Engineer: The target is a TusA-like sulfurtransferase from Gammaproteobacteria: MTDQSEASQEVHQIDAVGLVCPLPILRFKKRIQGLPSGTQVEFLADDPTGRRDLQALCEITGHRIEWIREEGAGVIRYRICLA

The starting antibody Fv, numbered sequentially along each chain, is: VH: QVQLQQSGPRLVRPSQTLSLTCAISGDSVTSEDYSWNWIRQSPSRGLEWLGYTENDGIQYNDYAVSVKSRITVNPDTSRNQFTLQLNSVTPEDTALYYCARLPIGTSGMYWGQGTLVTVSS VL: QSALTQPASVSGSPGQSITISCTGTSSDVGGRNHVSWYQQHPDKAPKVLLYYVNKRASGVSSRFSGSKSGNTASLTISGLQAEDQADYHCSSWDALFLLVFGGGTKLTVL

Predicted starting complex, target first:
């Protein structure tokens, strides 16, 4: 019971709003360092090229983008399950 | 003005560890504005980025796939320098080694003068 | 790490224009606007000429210009001078955000 509720409510957030290429992806790489496989993260960015860069990185590393949500003002939220 | 001064042995035996130091003046190795890089150059492979260290509250490292199993790059804040250690060297590691400062978010590296390291018995 | 492809050598006469290419893939040169060019004279460290494809570093002559189309970046040197005789290297970021270099181009000014 407690393990399931803890896991489902604890999402690691990575805020890269206001950063431009390459900084959003570099921040993502830094902030996931040491996190176990299966960890759920939410990554926020408003860089126009960030979606392509993130998708390419995830395809190579095995991280899975589970959904993408636009939040207004150009901000995009990505839900990612770490490989 | 930033200056990078390299030091370390010029001859290393096969199977040993290649160790180089890059001393920084005019800037700080803990600066959140820069990454601190090692690159090598050989006639057969040209310029080859090896890896870096970066400090923005936590130390982060990344390395080229070709050397990732053998390389370590570390900052030394007390001496304002950073080091390269490359383990288990072979003659293919013979090269001119450069340290370099890269502004984070830009692409203009500032390079040290280089250190020629020969790996032979 | 992947190598970017440059011609091994290029030559030109004083006053002419020459172009050096740097070809990668859609995962590096094609996918990034972080192409840099370095000039390296004999026995010297490389020095940055251009970054972000076409931005000149401080103090670099307007004779040096850059462009990119698809997976190929280009360095153009106009009004070629004897002092331009050097090795030229391109670099980019790959899909893992690791730095990669081209093989280098020797420019001879005849």
């Amino acid at each position: 019971m407690t393990d399931q509720s803890e896991a489902s409510q604890e999402v690691h957030q990575i805020d890269a709003v206001g950063l431009v290429c390459p900084l959003p992806i570099l921040r993502f790489k830094k902030r996931i360092q040491g996190l176990p496989s299966g960890t759920q993260v939410e990554f926020l960015a408003d860089d126009p090229t960030g979606r392509r860069d993130l998708q390419a990185l995830c395809e190579i590393t095995g991280h899975r983008i589970e959904w993408i949500r636009e939040e207004g003002a150009g901000v995009i939220r990505y839900r990612i399950c770490l490989a | 003005q930033v200056q990078l001064q390299q030091s370390g042995p010029r001859l290393v035996r096969p199977s040993q560890t290649l160790s180089l130091t890059c001393a920084i003046s005019g800037d700080s190795v803990t600066s959140e504005d820069y990454s601190w890089n090692w690159i090598r150059q050989s006639p057969s492979r040209g310029l080859e980025w090896l890896g870096y260290t970066e400090n923005d509250g936590i130390q982060y490292n990344d390395y080229a796939v070709s050397v990732k199993s053998r390389i370590t790059v570390n900052p030394d804040t007390s001496r304002n320098q950073f080091t390269l250690q490359l383990n288990s060297v072979t003659p293919e590691d013979t090269a001119l080694y450069y340290c370099a400062r890269l502004p984070i978010g830009t692409s203009g590296m500032y390079w040290g003068q280089g250190t020629l390291v020969t790996v032979s018995s | 790490q992947s190598a970017l492809t440059q011609p091994a050598s290029v030559s030109g006469s004083p006053g002419q224009s020459i172009t050096i290419s740097c070809t990668g893939t859609s995962s590096d040169v094609g996918g990034r606007n972080h192409v840099s060019w370095y000039q390296q004279h004999p026995d010297k460290a490389p020095k940055v000429l251009l970054y972000y494809v076409n931005k000149r570093a401080s103090g670099v002559s307007s004779r040096f210009s850059g462009s990119k189309s698809g997976n190929t970046a280009s360095l153009t040197i106009s009004g070629l001078q004897a002092e331009d005789q050097a090795d030229y290297h391109c670099s980019s970021w790959d899909a893992l955000f690791l730095l990669v270099f081209g093989g280098g181009t020797k420019l001879t000014v005849l």

Analyst: Every structure and effect on binding here comes from computation rather than experiment.

Engineer: The first round is VL Arg32→Tyr in CDR-L1, where the arginine forms a salt bridge with target Asp53. Does this mature affinity?

Analyst: No, it erodes predicted affinity. The tyrosine cannot be placed reliably, so its contacts are unknown, but a neutral ring presumably cannot replace the charge pairing.

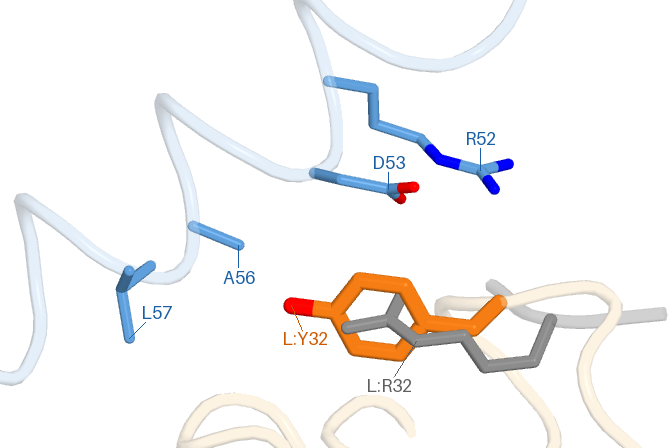
VL Arg32→Tyr, with the old side chain gray, the new one orange, and target Arg52, Asp53, Ala56 and Leu57 blue. In every panel, a dashed line is a polar contact in that particular model; a bond that most other predictions lack is treated as absent in the text.

Engineer: VH Asp56 in CDR-H2 only grazes target Lys30 and Arg31. Would Asp56→Trp disrupt binding?

Analyst: Yes, modelled binding is severely disrupted. The tryptophan's position is uncertain, though trading a small acid for a bulky ring plausibly suits these basic neighbours poorly.

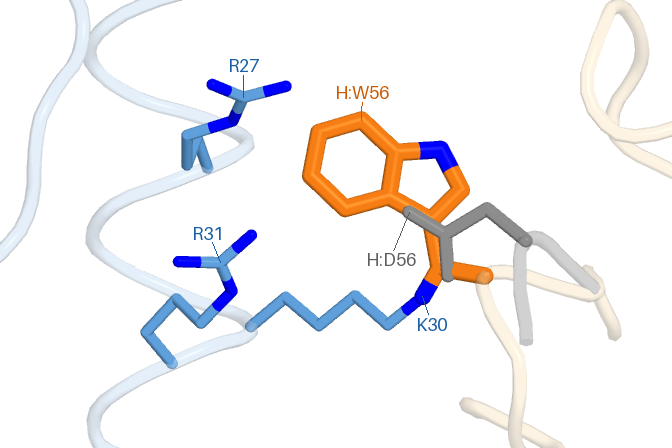
VH Asp56→Trp with target Arg27, Lys30 and Arg31.

Engineer: VH Pro103 in CDR-H3 has no consistent contact with the target. Where does Pro103→Asp land relative to the running best?

Analyst: Above it in the predictions, so the mutation is carried forward. Aspartate makes no consistent contact either. A change in loop flexibility or longer-range electrostatics might be responsible.

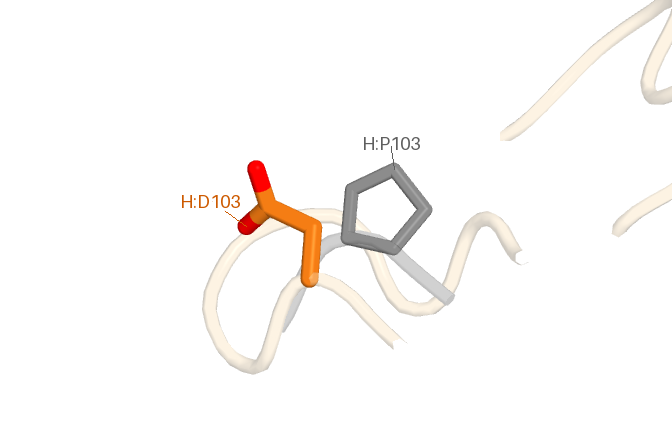
VH Pro103→Asp, with no target residue near enough to draw.

Engineer: VL Leu96 in CDR-L3 rests against target Ile60, and its backbone hydrogen-bonds to target Lys29. Is Leu96→Tyr neutral for binding?

Analyst: No, it is predicted to be detrimental. Tyrosine keeps both interactions, so the contacts do not explain the loss. Leucine may simply fit this helical surface better.

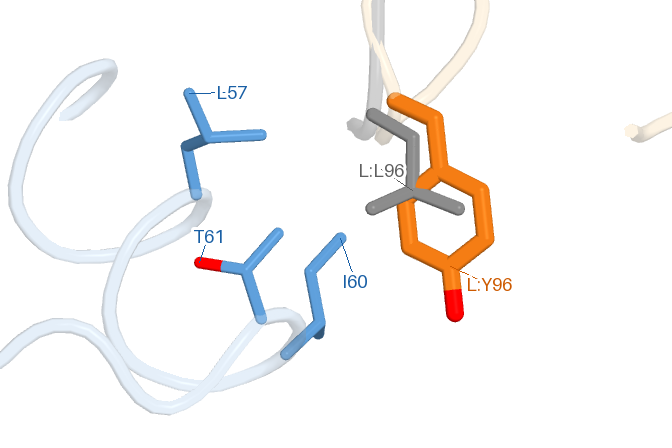
VL Leu96→Tyr with target Leu57, Ile60 and Thr61.

Engineer: In the running best, VL Arg32 lies against target Cys21 as well as pairing with Asp53. Briefly, what is the expected effect of Arg32→Val?

Analyst: It is expected to diminish binding. Valine holds no lasting contact with the target, probably because it is short and offers the aspartate no countercharge.

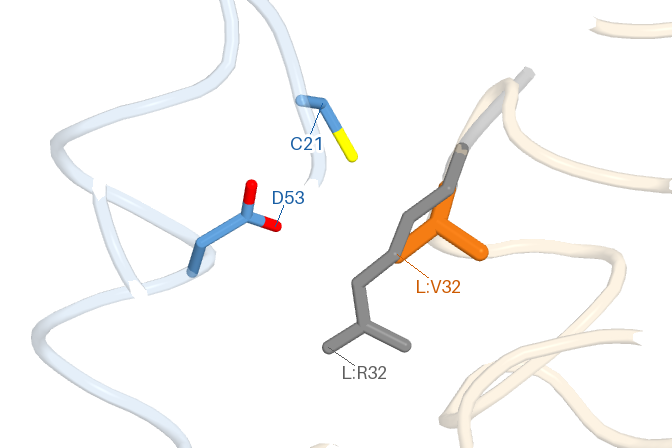
VL Arg32→Val with target Cys21 and Asp53.

Engineer: VL Leu96→Val shortens the residue that meets target Ile60 and Lys29. Would that count as affinity maturation?

Analyst: No, computed affinity falls. Valine keeps the backbone hydrogen bond and the Ile60 contact and also touches target Leu57, but VL Trp93 loses its packing against target Leu26. That nearby loss may outweigh the local gain.

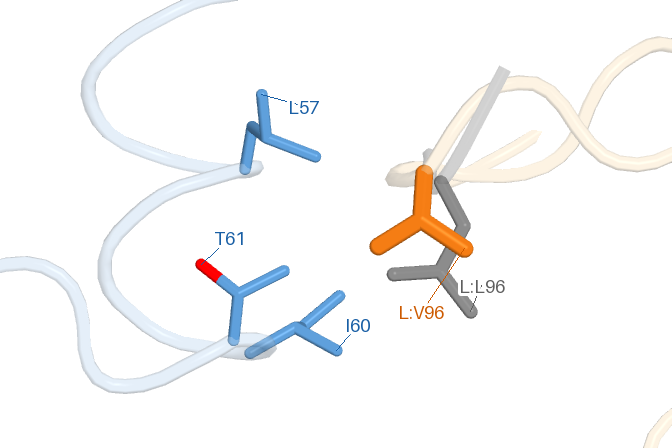
VL Leu96→Val with target Leu57, Ile60 and Thr61.

Engineer: VH Ile58 in CDR-H2 just brushes target Lys30. Would Ile58→Leu disrupt binding?

Analyst: No, predicted binding looks undisturbed, and the running best keeps isoleucine. Leucine has no persistent target contact, and VL Phe97 stops packing against target Lys29. Neither difference seems to matter much.

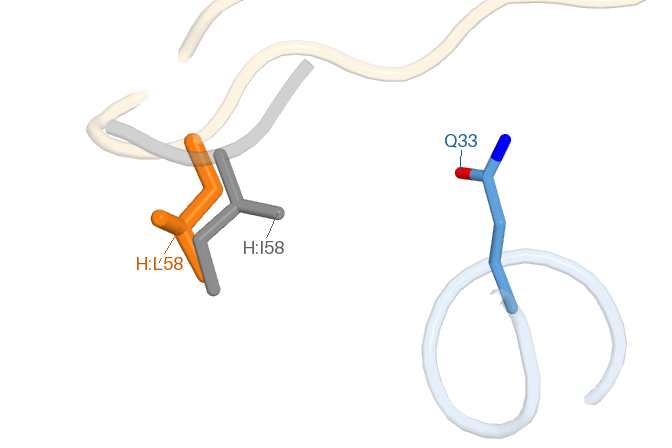
VH Ile58→Leu with target Gln33.

Engineer: VH Ser107 in CDR-H3 makes only glancing contact with target Pro22. Where does Ser107→Tyr land against the running best?

Analyst: Below it, as modelled. Tyrosine settles against target Pro22 and Leu23, so the contacts alone do not account for the drop. Accommodating the large ring may cost more than its packing returns.

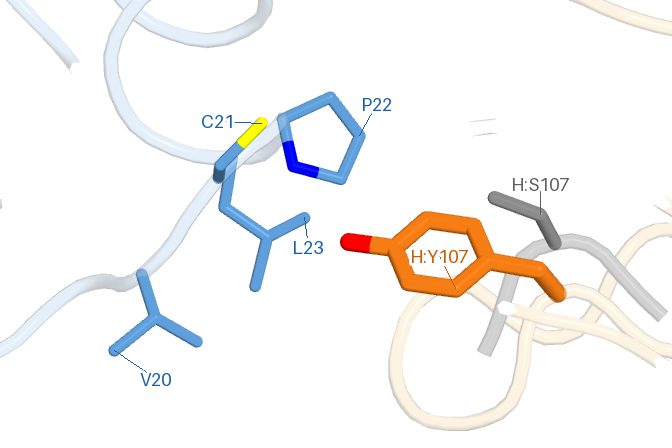
VH Ser107→Tyr with target Val20, Cys21, Pro22 and Leu23.

Engineer: VH Tyr60 in CDR-H2 lies across target Lys29, Lys30 and Gln33. Is Tyr60→Trp a neutral change?

Analyst: No, it harms predicted binding. Tryptophan keeps target Lys30 and Gln33 but exchanges Lys29 for Arg31, while VL Trp93 comes away from target Leu26. The larger ring probably shifts how the antibody sits on this helix.

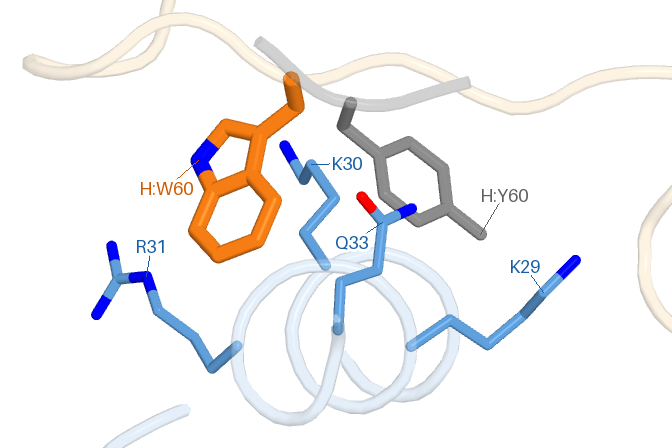
VH Tyr60→Trp with target Lys29, Lys30, Arg31 and Gln33.

Engineer: VL Arg32→Asn puts a polar amide in place of the arginine that meets target Cys21 and Asp53. In short, what should that do?

Analyst: It is expected to weaken binding. Asparagine still touches Cys21 but makes no salt bridge. With aromatic, aliphatic and polar replacements all falling short, arginine's long reach and positive charge are the likely requirement.

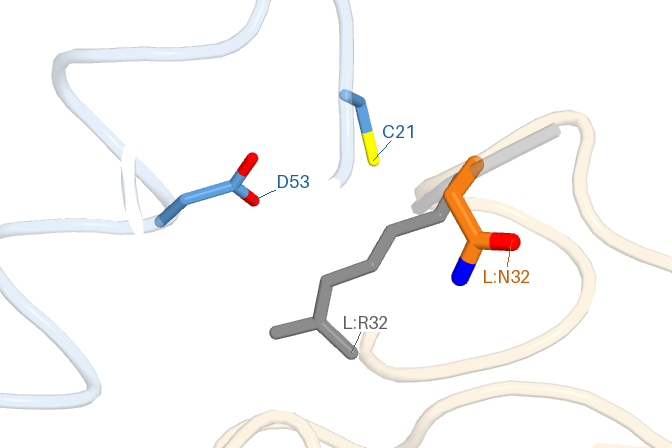
VL Arg32→Asn with target Cys21 and Asp53.

Engineer: VH Ser35 in CDR-H1 has no regular contact with the target. Would Ser35→Gly be an affinity-maturing mutation?

Analyst: Yes, it improves predicted affinity and joins VH Asp103 in the running best. Glycine does not engage the target either, so the effect is presumably indirect, perhaps giving neighbouring residues room to settle.

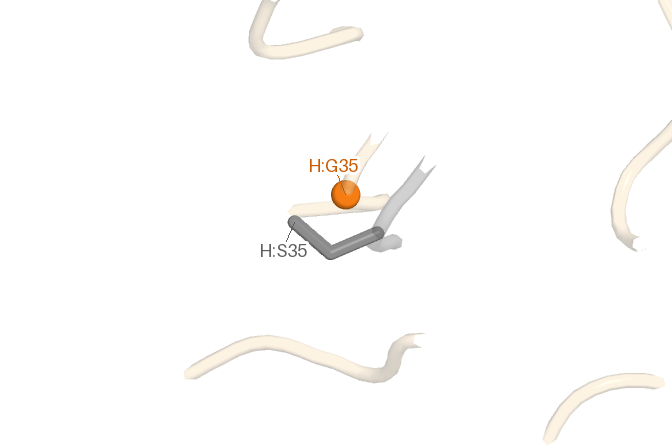
VH Ser35→Gly, with no target residue within drawing range.

Engineer: VH Tyr60→Phe removes the hydroxyl from the ring lying on target Lys29, Lys30 and Gln33. Does that disrupt binding?

Analyst: No, computed binding is about the same, and tyrosine stays. Phenylalanine covers the same residues. Alongside the tryptophan result, this suggests that ring size matters and the hydroxyl adds little.

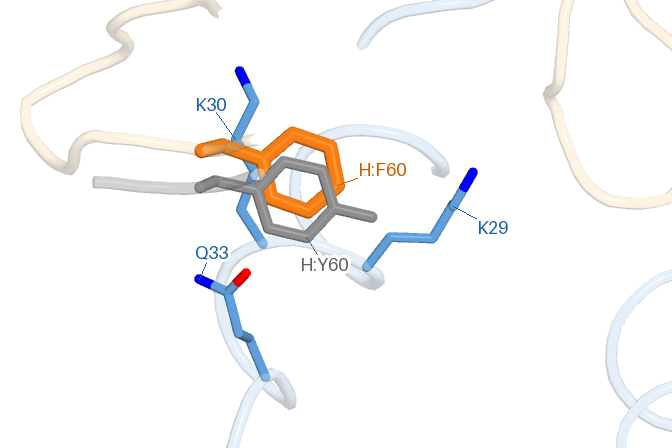
VH Tyr60→Phe with target Lys29, Lys30 and Gln33.

Engineer: VH Asp33 in CDR-H1 lacks any stable target contact. Where does Asp33→Gly land relative to the running best?

Analyst: It is predicted to land above it, and this variant becomes the running best. Glycine also lacks a stable contact, leaving no direct explanation. Extra backbone freedom or removal of the charge could be helping.

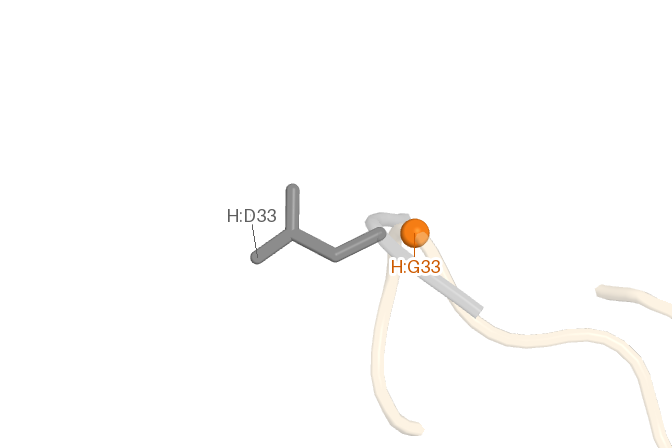
VH Asp33→Gly, with no target residue close enough to show.

Engineer: VL Phe97 in CDR-L3 nestles among target Pro22, Ile25, Leu26, Lys29 and Asp53, with a backbone hydrogen bond to Lys29. Is Phe97→Leu neutral?

Analyst: No, it is strongly detrimental in the predictions. Leucine keeps most of the packing but loses Asp53 and the hydrogen bond. VL Trp93 also leaves target Leu26, and the backbone of VH Gln59 loses its hydrogen bond to target Gln33. A new hydrogen bond from VL His34 to the backbone of target Cys21 does not compensate. The phenyl ring likely fills the space between the helices and steadies the wider interface.

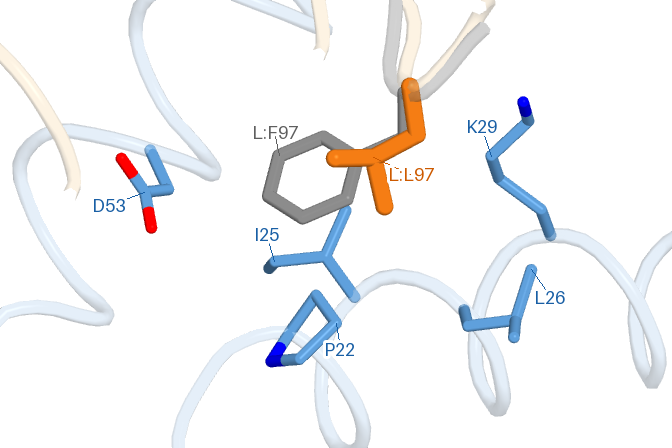
VL Phe97→Leu with target Pro22, Ile25, Leu26, Lys29 and Asp53.

Engineer: VH Glu54 in CDR-H2 forms a salt bridge with target Lys30. What is the short answer on Glu54→Asp?

Analyst: It is expected to have essentially no effect on binding, so glutamate stays. Aspartate preserves the salt bridge, which suggests that either acid can reach. Packing of VL Arg32 against target Asp53 and of VL Phe97 against target Lys29 drops out at no evident cost.

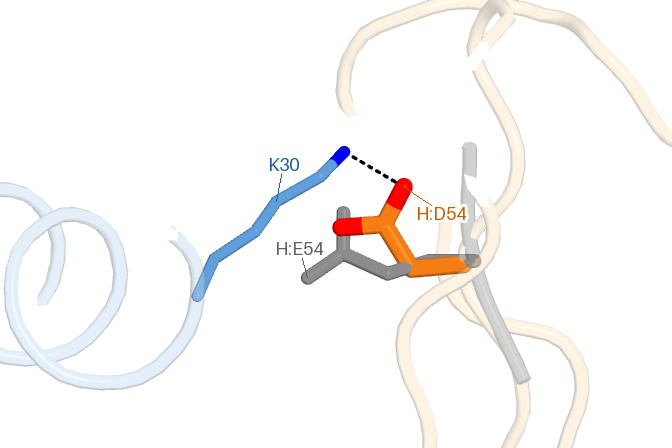
VH Glu54→Asp with target Lys30.

Engineer: VL Gly31 in CDR-L1 skims target Arg52 and Asp53. Would Gly31→Ile mature affinity?

Analyst: No, it erodes modelled affinity. Isoleucine leans on target Arg52 and VL His34 gains a hydrogen bond to the target's Cys21 backbone, but VL Arg32 stops packing against target Asp53. That packing also disappears harmlessly in the previous round, so a likelier cause is strain from a branched residue in a loop suited to glycine.

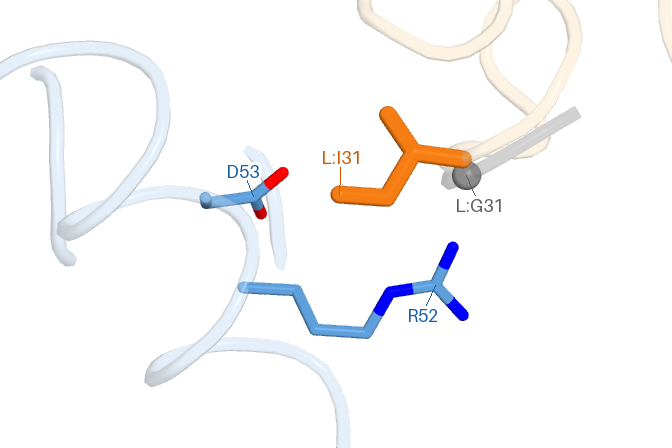
VL Gly31→Ile with target Arg52 and Asp53.

Engineer: VL Ala95 in CDR-L3 scarcely reaches target Leu57 and Ile60. Would Ala95→Tyr disrupt binding?

Analyst: Yes, predicted binding is badly disrupted. Tyrosine rests on Ile60, and VL His34 again bonds to the target's Cys21 backbone. Packing is lost between VL Arg32 and target Asp53, and between VL Phe97 and target Lys29. The same losses are tolerated with VH Glu54→Asp, so they hardly explain so large a drop. The ring may crowd CDR-L3.

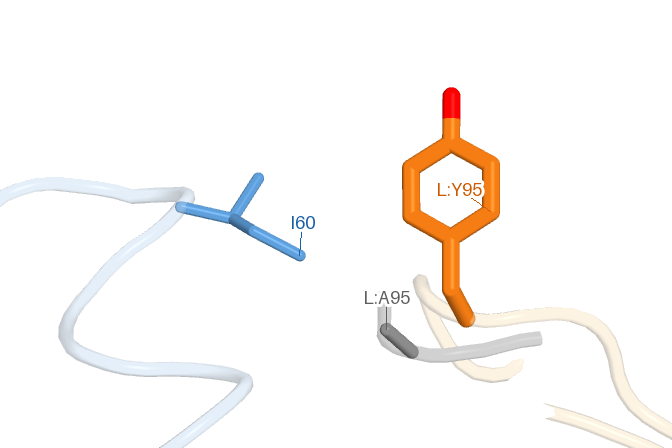
VL Ala95→Tyr with target Ile60.

Engineer: VH Gly105 in CDR-H3 lightly touches target Pro22 and Leu23. Where does Gly105→Asn land against the running best?

Analyst: On par in the predictions, so glycine stays. Asparagine touches the same residues just as lightly, suggesting room for a modest side chain that contributes little.

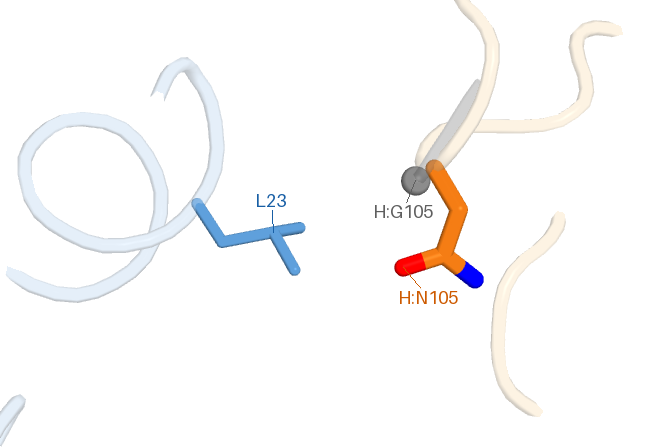
VH Gly105→Asn with target Leu23.

Engineer: Which design is best overall?

Analyst: The one combining VH Asp33→Gly, Ser35→Gly and Pro103→Asp. Its predicted binding is far better than the starting design's, with moderate confidence in the modelled interface. Its sequence is: VH: QVQLQQSGPRLVRPSQTLSLTCAISGDSVTSEGYGWNWIRQSPSRGLEWLGYTENDGIQYNDYAVSVKSRITVNPDTSRNQFTLQLNSVTPEDTALYYCARLDIGTSGMYWGQGTLVTVSS VL: QSALTQPASVSGSPGQSITISCTGTSSDVGGRNHVSWYQQHPDKAPKVLLYYVNKRASGVSSRFSGSKSGNTASLTISGLQAEDQADYHCSSWDALFLLVFGGGTKLTVL

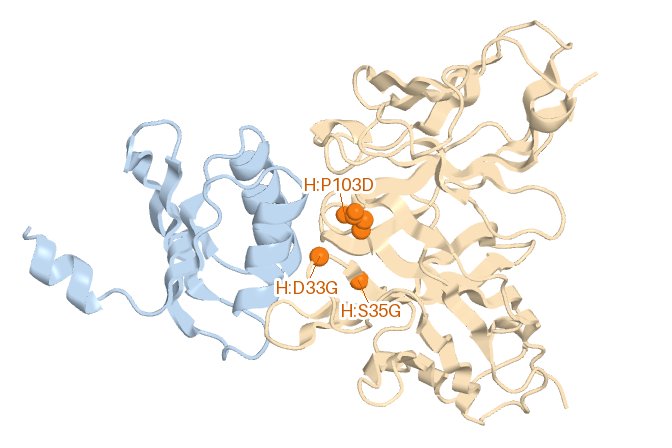
The whole final complex, with the target pale blue, the antibody pale orange and the side chains that differ from the start as orange spheres.

Engineer: What does this target want from a binder?

Analyst: The predictions favor a hydrophobic centre flanked by complementary charges. At the centre, VL Phe97 sits on the target helix bearing Pro22, Ile25 and Leu26, with VL Trp93 alongside, and leucine is a poor substitute for the phenyl ring. Nearby, VL position 96 prefers leucine against target Ile60. VH position 60 takes tyrosine or phenylalanine over target Lys29, Lys30 and Gln33.

Among the charges, the predictions favor arginine at VL position 32 for target Asp53 and accept either acid at VH position 54 for target Lys30. In the final model, VH Asp56 also pairs with target Lys30, and the untested framework residue VH Asp62 pairs with target Lys29.

They argue against removing the charge of VL Arg32, putting tryptophan at VH positions 56 or 60, and adding bulk at VL Gly31, VL Ala95 or VH Ser107, even where it creates contacts. The predicted gains come from glycine at VH positions 33 and 35 and aspartate at VH position 103, none in steady contact with the target, so the residues behind the binding surface deserve attention too.